Biochemist: One leucine on a strand of the target meets three residues of the starting antibody Fv. That target is an ACT domain-containing protein from Pseudonocardia.

Target sequence: MSITADRPTTFSFPTTSGGPADIAARMPRRHTVVTGDGIDGVMQLATALQTCGRTLREFSVDVREGVAYSSVTCTMSMTPAEADEFESRMLALPGVLAVDPY

Starting Fv: VH: EVQLVESGGGLVQPGGSLRLSCAASGFYFQLFQMNWVRQAPGKGLEWVGEIGSALQSSTTHYAESVKGRFTISRDDSKNSLYLQMNSLKTEDTAVYYCARLQDPHVMISPDLTEDEPWGQGTTVTVSS VL: DIVMTQTPLSLSVTPGQPASISCKSSQSLVYSNGKTYLNWVLQKPGQSPQRLIYEVSNRDSGVPDRFSGSGSGTDFTLKISRVEAEDVGVYYCMQTLSPTTFGQGTKLEIK

Backbone model:
Amino acid sequence: MSITADRPTTFSFPTTSGGPADIAARMPRRHTVVTGDGIDGVMQLATALQTCGRTLREFSVDVREGVAYSSVTCTMSMTPAEADEFESRMLALPGVLAVDPY
Amino acid sequence: EVQLVESGGGLVQPGGSLRLSCAASGFYFQLFQMNWVRQAPGKGLEWVGEIGSALQSSTTHYAESVKGRFTISRDDSKNSLYLQMNSLKTEDTAVYYCARLQDPHVMISPDLTEDEPWGQGTTVTVSS
Amino acid sequence: DIVMTQTPLSLSVTPGQPASISCKSSQSLVYSNGKTYLNWVLQKPGQSPQRLIYEVSNRDSGVPDRFSGSGSGTDFTLKISRVEAEDVGVYYCMQTLSPTTFGQGTKLEIK
Repeated sequence: MSITADRPTTFSFPTTSGGPADIAARMPRRHTVVTGDGIDGVMQLATALQTCGRTLREFSVDVREGVAYSSVTCTMSMTPAEADEFESRMLALPGVLAVDPY
Repeated sequence: EVQLVESGGGLVQPGGSLRLSCAASGFYFQLFQMNWVRQAPGKGLEWVGEIGSALQSSTTHYAESVKGRFTISRDDSKNSLYLQMNSLKTEDTAVYYCARLQDPHVMISPDLTEDEPWGQGTTVTVSS
Repeated sequence: DIVMTQTPLSLSVTPGQPASISCKSSQSLVYSNGKTYLNWVLQKPGQSPQRLIYEVSNRDSGVPDRFSGSGSGTDFTLKISRVEAEDVGVYYCMQTLSPTTFGQGTKLEIK
């Protein structure tokens, strides 16, 4: 049904766009993504990660009463180019305040 | 309106201690690395140290000239940054600024980074 | 620590004339994310420092377009196309990779 077409974003990894040096630099990369939308923002981020098609090696959520923001921390295998794209796409999601490429 | 206000400066003898405060308002203080920068009379700007956000586990780094004597801390519930200065020397005489400077390690939404606030400064004089 | 070297240390300029300040860093200011963390900061007389330019060439909001930044890697330049009386002060280049360091400052005066 067309009602689900109104969801703001879904995330999927692009095909690798870097050259051979980029592919050779693939490694586990950790990111923390910060949202100002509380649990609703966390669920949006979890949904985006679920649809990206990559295996999550680590996943944790930090939601605290009285704190203005919440965060999701995840680890996935990425090349530098993929990490740049992930960071840009996460920052483009509604309510995302910051991305820490740990 | 984004604002940083320093306080706690004064006259102190060599070997003494002083604690500076910086009150932040108008931005998500807890997301940002914060910095102390000083300026000795008639001299240029000198970085004193930094403290990361909670995302960076509030990790501190210091200029070699103050390491072991100065301690930076923050209280995100009060939007406040602190500088504890111990074993003060005459060469620590300066105007001390708190500042939010660019942090290459964290990508923050452009909407939140349009300003780069500096405080008005607070004067520390270390003299016999 | 990354050493930042400014030249000249002092400029005296007739209003309406151009000014140019050079900054050289002891190592590349390009971070692994591809960005170059070179800033220009102005301290007007009796005031706190204020950023003019970030990431080499981006003007902050409210900064006149007569200010322009350029450069790459280790060599950077701030240009003022037509100096005005309000431009008086000390200009610093600053890098924020870690630890943050400043150039020595360039004092701009009006003749």

How should I read the mutations?

Structural biologist: The structures are computed rather than measured, so every effect on binding is a prediction too. H: and L: mark the antibody's heavy and light chains, while target residues, such as that leucine, L97, have no prefix. Numbering is sequential along each chain. Each round is made from, and compared with, the best design so far, called the reference.

Biochemist: H:L55, in CDR-H2, rests against V34. Where does H:L55N land relative to the starting design?

Structural biologist: Below it, by prediction. The variant cannot be placed on the target reliably, so its contacts are unknown. A polar amide is probably a poor partner for valine.

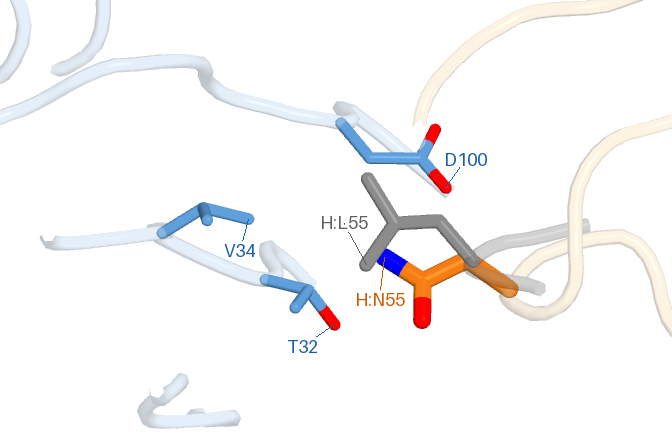
H:L55N laid onto the earlier pose near T32, V34 and D100, with the old side chain gray, the new one orange and target residues blue. In every panel, a dashed line is a polar contact in that particular model; the description keeps to bonds found in a majority of the models.

Biochemist: H:H105, in CDR-H3, only grazes D100 and P101. Does H:H105M favour binding or disfavour it?

Structural biologist: Neither, the prediction suggests, so histidine stays. Methionine skims the same pair, as might be expected at the rim of an interface.

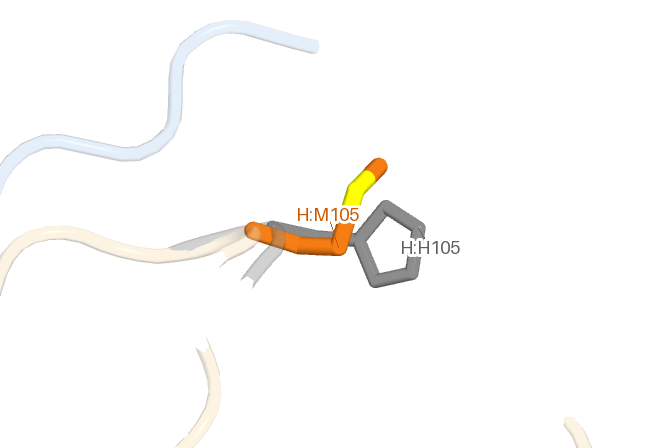
H:H105M, with no target residue close enough to draw.

Biochemist: H:S109, also in CDR-H3, lies against L97, and their backbones share a hydrogen bond. Should H:S109R be avoided?

Structural biologist: No, it boosts predicted binding and becomes the reference. Arginine keeps both contacts and adds a hydrogen bond to the backbone of V96, which its greater reach probably makes possible.

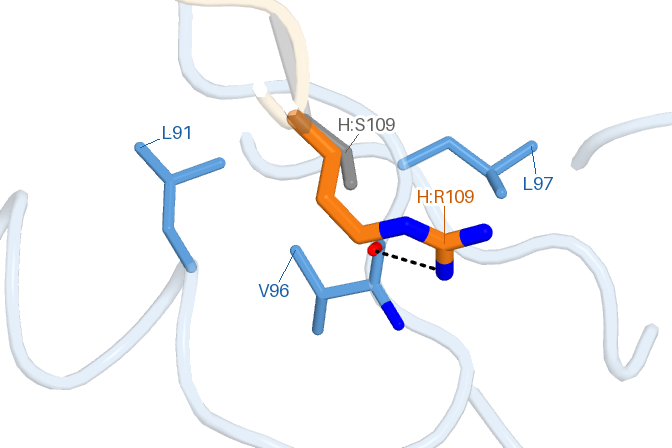
H:S109R with L91, V96 and L97.

Biochemist: In the same loop, H:V106 touches D100, while H:M107 sits against E87, L91 and V99 and pairs backbones with V99. Does H:V106I+H:M107L impair binding?

Structural biologist: No, modelled binding improves, and both mutations carry forward. Isoleucine reaches A98 as well as D100, and leucine retains the methionine's contacts. Either the extra packing or leucine's lower flexibility could help; their effects cannot be separated here.

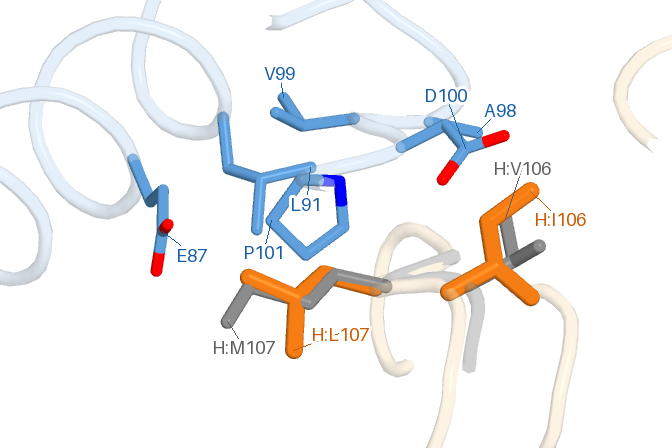
H:V106I+H:M107L with E87, L91, A98, V99 and D100.

Biochemist: H:G52, in CDR-H2, has no lasting contact with the target. Where does H:G52R land?

Structural biologist: Above the reference in the predictions, so it is kept. Arginine makes no consistent target contact either, leaving the gain unexplained.

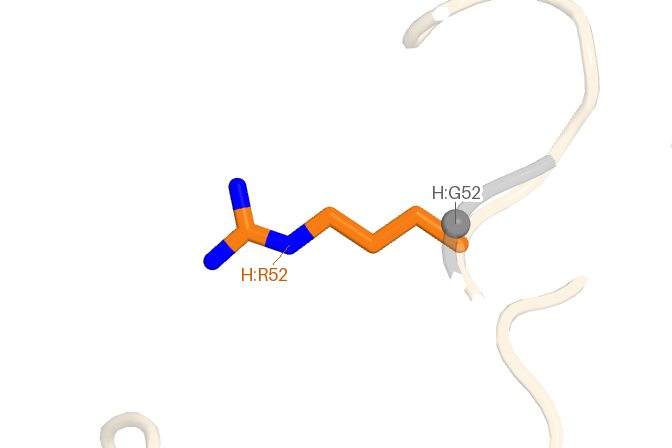
H:G52R, with no target residue near enough to show.

Biochemist: H:Q33, in CDR-H1, has no regular target partner. H:I106 touches A98 and D100, and H:L107 nestles against E87, L91 and V99. Does H:Q33A+H:I106M+H:L107I favour binding or disfavour it?

Structural biologist: It is predicted to disfavour it. Alanine finds no partner, methionine loses A98, and isoleucine trades packing against V99 for P101, though the backbone bond survives. Elsewhere, H:L31 loses Y69. Poorer packing along the target strand is plausible, but no single mutation can be blamed.

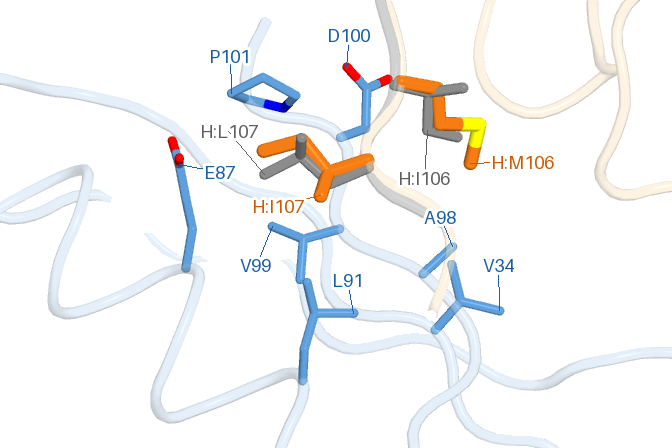
H:I106M+H:L107I with E87, L91, A98, V99, D100 and P101.

Biochemist: L:T100, in CDR-L3, makes no sustained contact with the target. Should L:T100P be avoided?

Structural biologist: Not necessarily; its computed effect is about neutral, and the reference keeps threonine. Proline does not engage the target either, which may be why little changes.

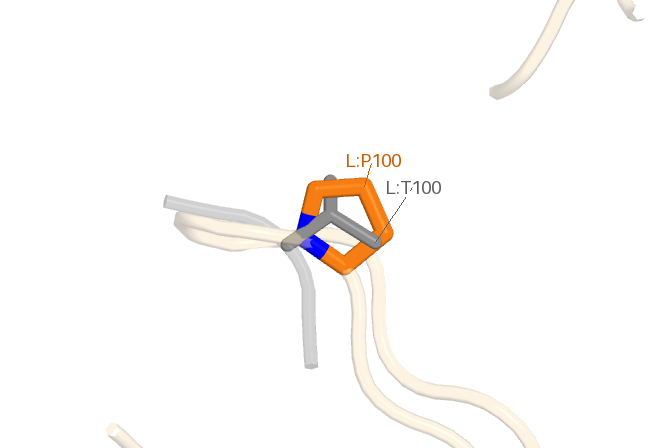
L:T100P, with no target residue within drawing distance.

Biochemist: H:I106 lies against A98 and D100, and H:L107 against E87, L91 and V99. Does H:I106P+H:L107K impair binding?

Structural biologist: Yes, predicted binding is severely impaired. Proline merely brushes V99 and D100. Lysine forms a salt bridge with E87 and keeps L91 and the backbone bond, but stops packing against V99. The charge pair apparently cannot make up for lost packing, and proline may also strain the loop.

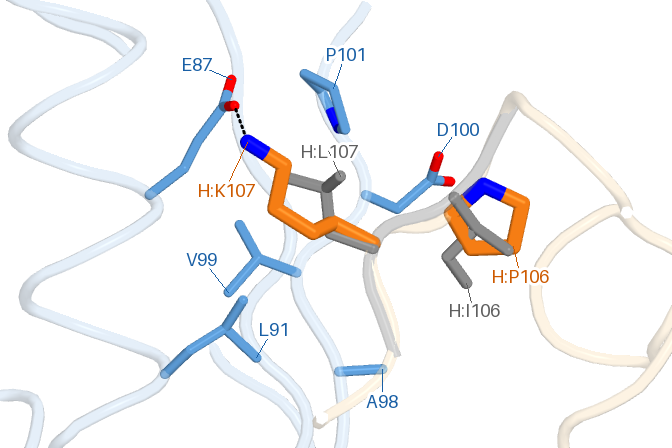
H:I106P+H:L107K with E87, L91, A98, V99 and D100.

Biochemist: In CDR-H2, H:A54 just reaches Y69 and H:L55 leans on V34, while H:I106 meets A98 and D100. Where does H:A54V+H:L55N+H:I106M land?

Structural biologist: Far below the reference, as modelled. Valine has no stable contact, asparagine only skims V34, D100 and Y102, and methionine keeps D100 without A98, although H:L107 gains P101. Lost hydrophobic packing is the likely cause, consistent with the setback from H:L55N alone.

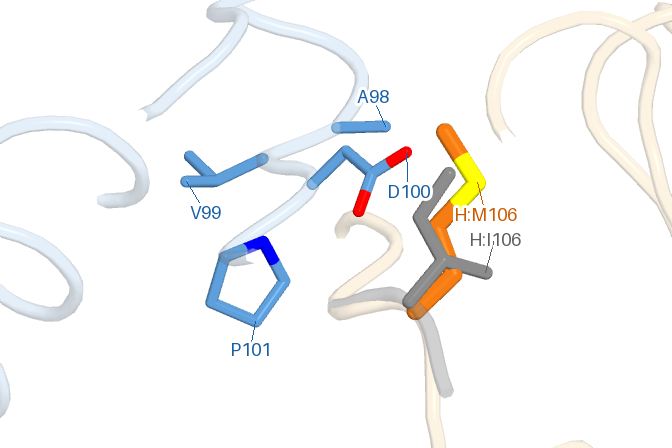
H:I106M with A98, V99, D100 and P101.

Biochemist: H:Q102, in CDR-H3, has no consistent target contact. H:L107 sits against E87, L91 and V99, and H:R109 holds V96 and L97. Does H:Q102E+H:L107K+H:R109G favour binding or disfavour it?

Structural biologist: It strongly disfavours predicted binding. Glutamate finds no partner. Lysine forms salt bridges with D84 and E87 but again gives up packing against V99, and glycine retains only the backbone bond to L97. Both backbone pairings survive, which suggests that they need well-fitted side chains to support them.

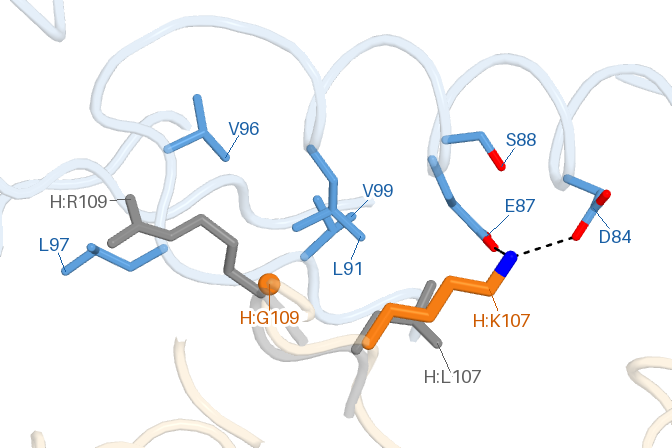
H:L107K+H:R109G with D84, E87, L91, V96, L97 and V99.

Biochemist: H:Y28, in CDR-H1, rests on A68 and L97. H:S53 in CDR-H2 and H:D115 in CDR-H3 have no lasting target contacts. Should H:Y28M+H:S53A+H:D115F be avoided?

Structural biologist: No, it is expected to boost binding, and all three mutations join the reference. Methionine lies against Y69 and L97, and H:L55 gains T32, while the new alanine and phenylalanine make no regular contact. The flexible methionine may fit this patch better, but indirect help from the other two is also possible.

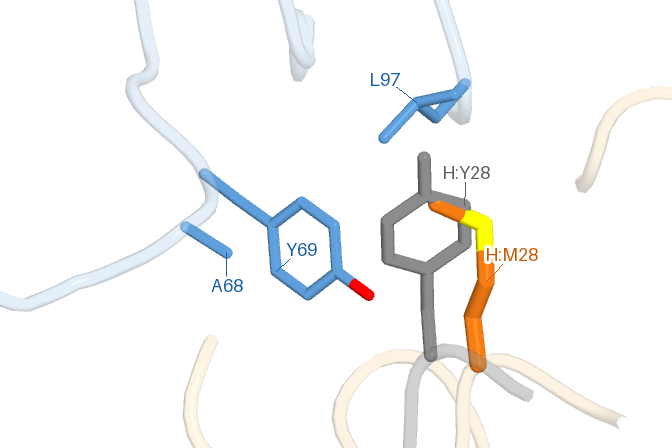
H:Y28M with A68, Y69 and L97.

Biochemist: H:L55 now covers T32 and V34. Does H:L55R impair binding?

Structural biologist: Yes, computed binding falls sharply. Arginine keeps V34 and forms a salt bridge with D100, but loses T32. Together with the asparagine result, this suggests a preference for a nonpolar side chain. Pulling a charged group out of water can cost more than a salt bridge returns.

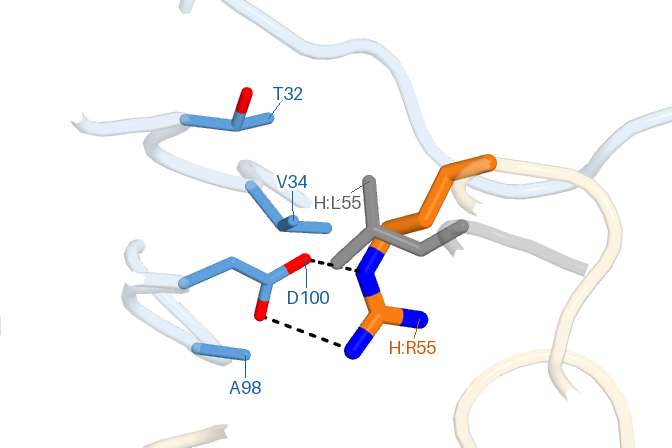
H:L55R with T32, V34, A98 and D100.

Biochemist: H:L107 contacts E87, L91 and V99, and H:L112, further along CDR-H3, presses against L97. Where does H:L107F+H:L112I land?

Structural biologist: Far below the reference, by prediction. Phenylalanine keeps E87 and the backbone bond, but packs against P101 in place of L91 and V99. Isoleucine scarcely reaches L97, though H:I108 gains A98. Both replacements are hydrophobic, so shape is the likely problem.

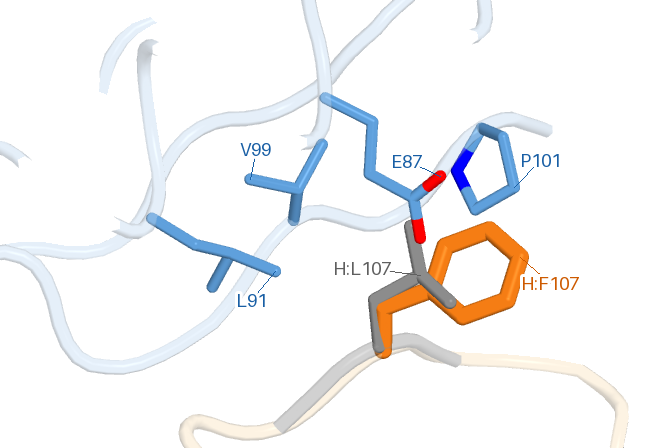
H:L107F with E87, L91, V99 and P101.

Biochemist: H:L31, in CDR-H1, spans Y69 and L97, and H:Q56, in CDR-H2, lightly touches D100. Does H:L31I+H:Q56H favour binding or disfavour it?

Structural biologist: It disfavours it in the models. Histidine gains a hydrogen bond to D100 and packs against D100 and Y102, but isoleucine keeps only Y69. Losing L97 may outweigh those gains, although neither mutation is tested alone.

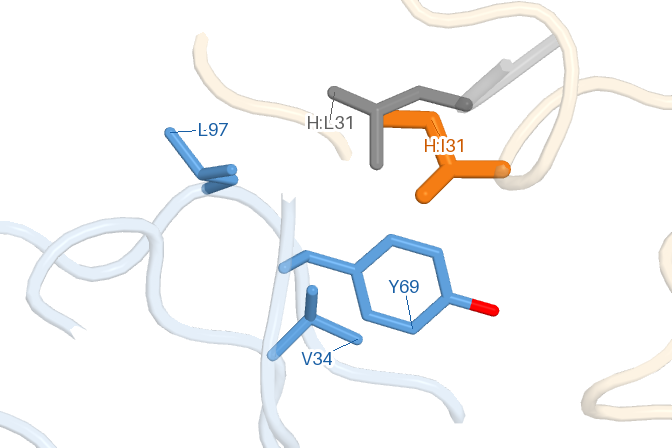
H:L31I with V34, Y69 and L97.

Biochemist: H:L107 still lies between the helix residues E87 and L91 and the strand residue V99. Should H:L107W be avoided?

Structural biologist: Yes, predicted binding drops steeply. Yet tryptophan hydrogen-bonds to E87, touches L91, V99 and P101, and keeps the backbone bond, so the contacts alone do not explain it. Its large, rigid ring system may be hard to accommodate.

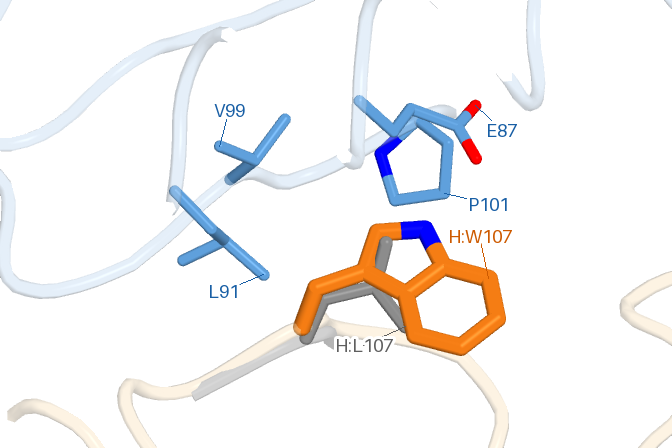
H:L107W with E87, L91, V99 and P101.

Biochemist: H:L31 meets Y69 and L97, H:L107 meets E87, L91 and V99, and H:R109 bonds to V96 and L97. Does H:L31V+H:L107I+H:R109E impair binding?

Structural biologist: Yes, modelled binding is much weaker. Valine loses L97, isoleucine no longer packs against V99, and glutamate loses the V96 bond. H:M28 also slips off Y69. The losses probably add up: the beta-branched residues place their bulk nearer the backbone, and a carboxylate cannot donate a hydrogen bond as arginine does.

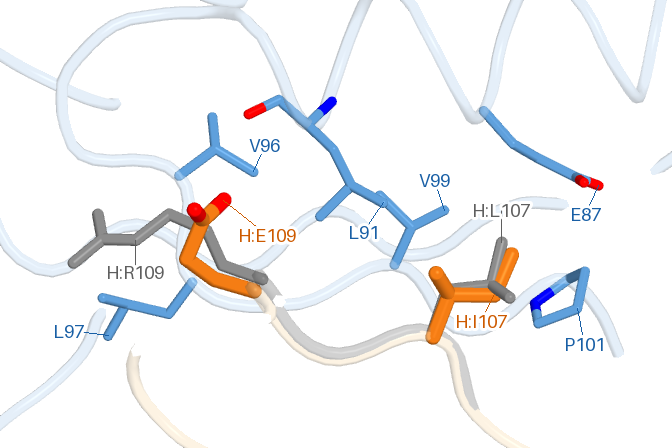
H:L107I+H:R109E with E87, L91, V96, L97 and V99.

Biochemist: H:R109 lies against L97 and bonds to its backbone and that of V96. Where does H:R109T land?

Structural biologist: Below the reference in predicted binding. Threonine preserves both L97 contacts but lacks the V96 bond, and H:M28 again loses Y69. Serine, glycine and glutamate also lack that bond, which supports the idea that arginine's reach matters.

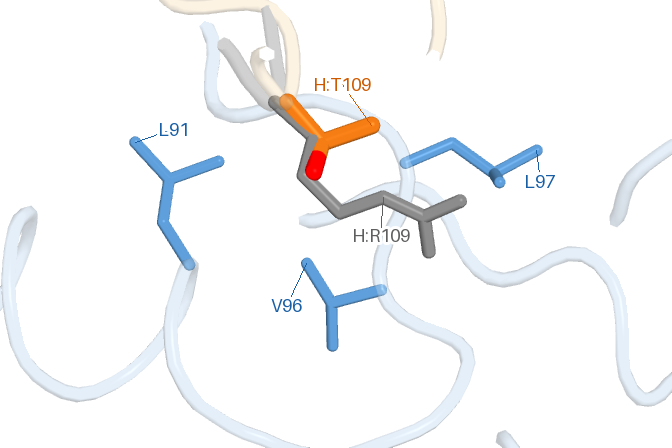
H:R109T with L91, V96 and L97.

Biochemist: Which design is best overall?

Structural biologist: The one carrying H:Y28M+H:G52R+H:S53A+H:V106I+H:M107L+H:S109R+H:D115F, with the light chain unchanged. It is predicted to bind far better than the starting Fv, and its interface is modelled with confidence.

Its sequence: VH: EVQLVESGGGLVQPGGSLRLSCAASGFMFQLFQMNWVRQAPGKGLEWVGEIRAALQSSTTHYAESVKGRFTISRDDSKNSLYLQMNSLKTEDTAVYYCARLQDPHILIRPDLTEFEPWGQGTTVTVSS VL: DIVMTQTPLSLSVTPGQPASISCKSSQSLVYSNGKTYLNWVLQKPGQSPQRLIYEVSNRDSGVPDRFSGSGSGTDFTLKISRVEAEDVGVYYCMQTLSPTTFGQGTKLEIK

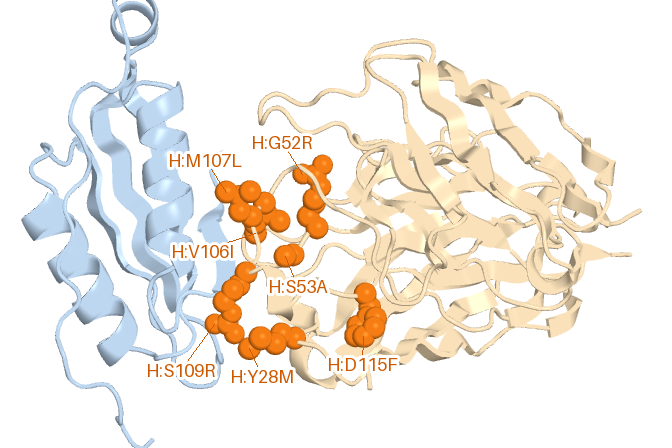
The whole final complex, with the target pale blue, the binder pale orange and side chains that differ from the start as orange spheres.

Biochemist: What does this target want from a binder?

Structural biologist: The predictions favour a CDR-H3 that pairs its backbone with the target strand, H:L107 with V99 and H:R109 with L97, and backs up those bonds with fitted side chains. That means a medium-sized aliphatic residue like H:L107 against E87, L91 and V99, and a long hydrogen-bond donor like H:R109 reaching V96. H:I106 covers A98 and D100, though its benefit is seen only together with H:L107.

Around that core, they favour nonpolar packing: H:M28, H:L31 and H:L112 around L97, the first two joining H:Q30 against Y69, and H:L55 over T32 and V34. H:R52 is favoured too, for no evident reason.

They argue against asparagine or arginine in place of H:L55, tryptophan in place of H:L107, and shorter replacements for H:R109. Lysine, phenylalanine or isoleucine in place of H:L107, and beta-branched replacements for H:L31 or H:L112, also look unfavourable, although these appear only in combinations. Above all, they discourage giving up close nonpolar packing for a salt bridge to D84, E87 or D100.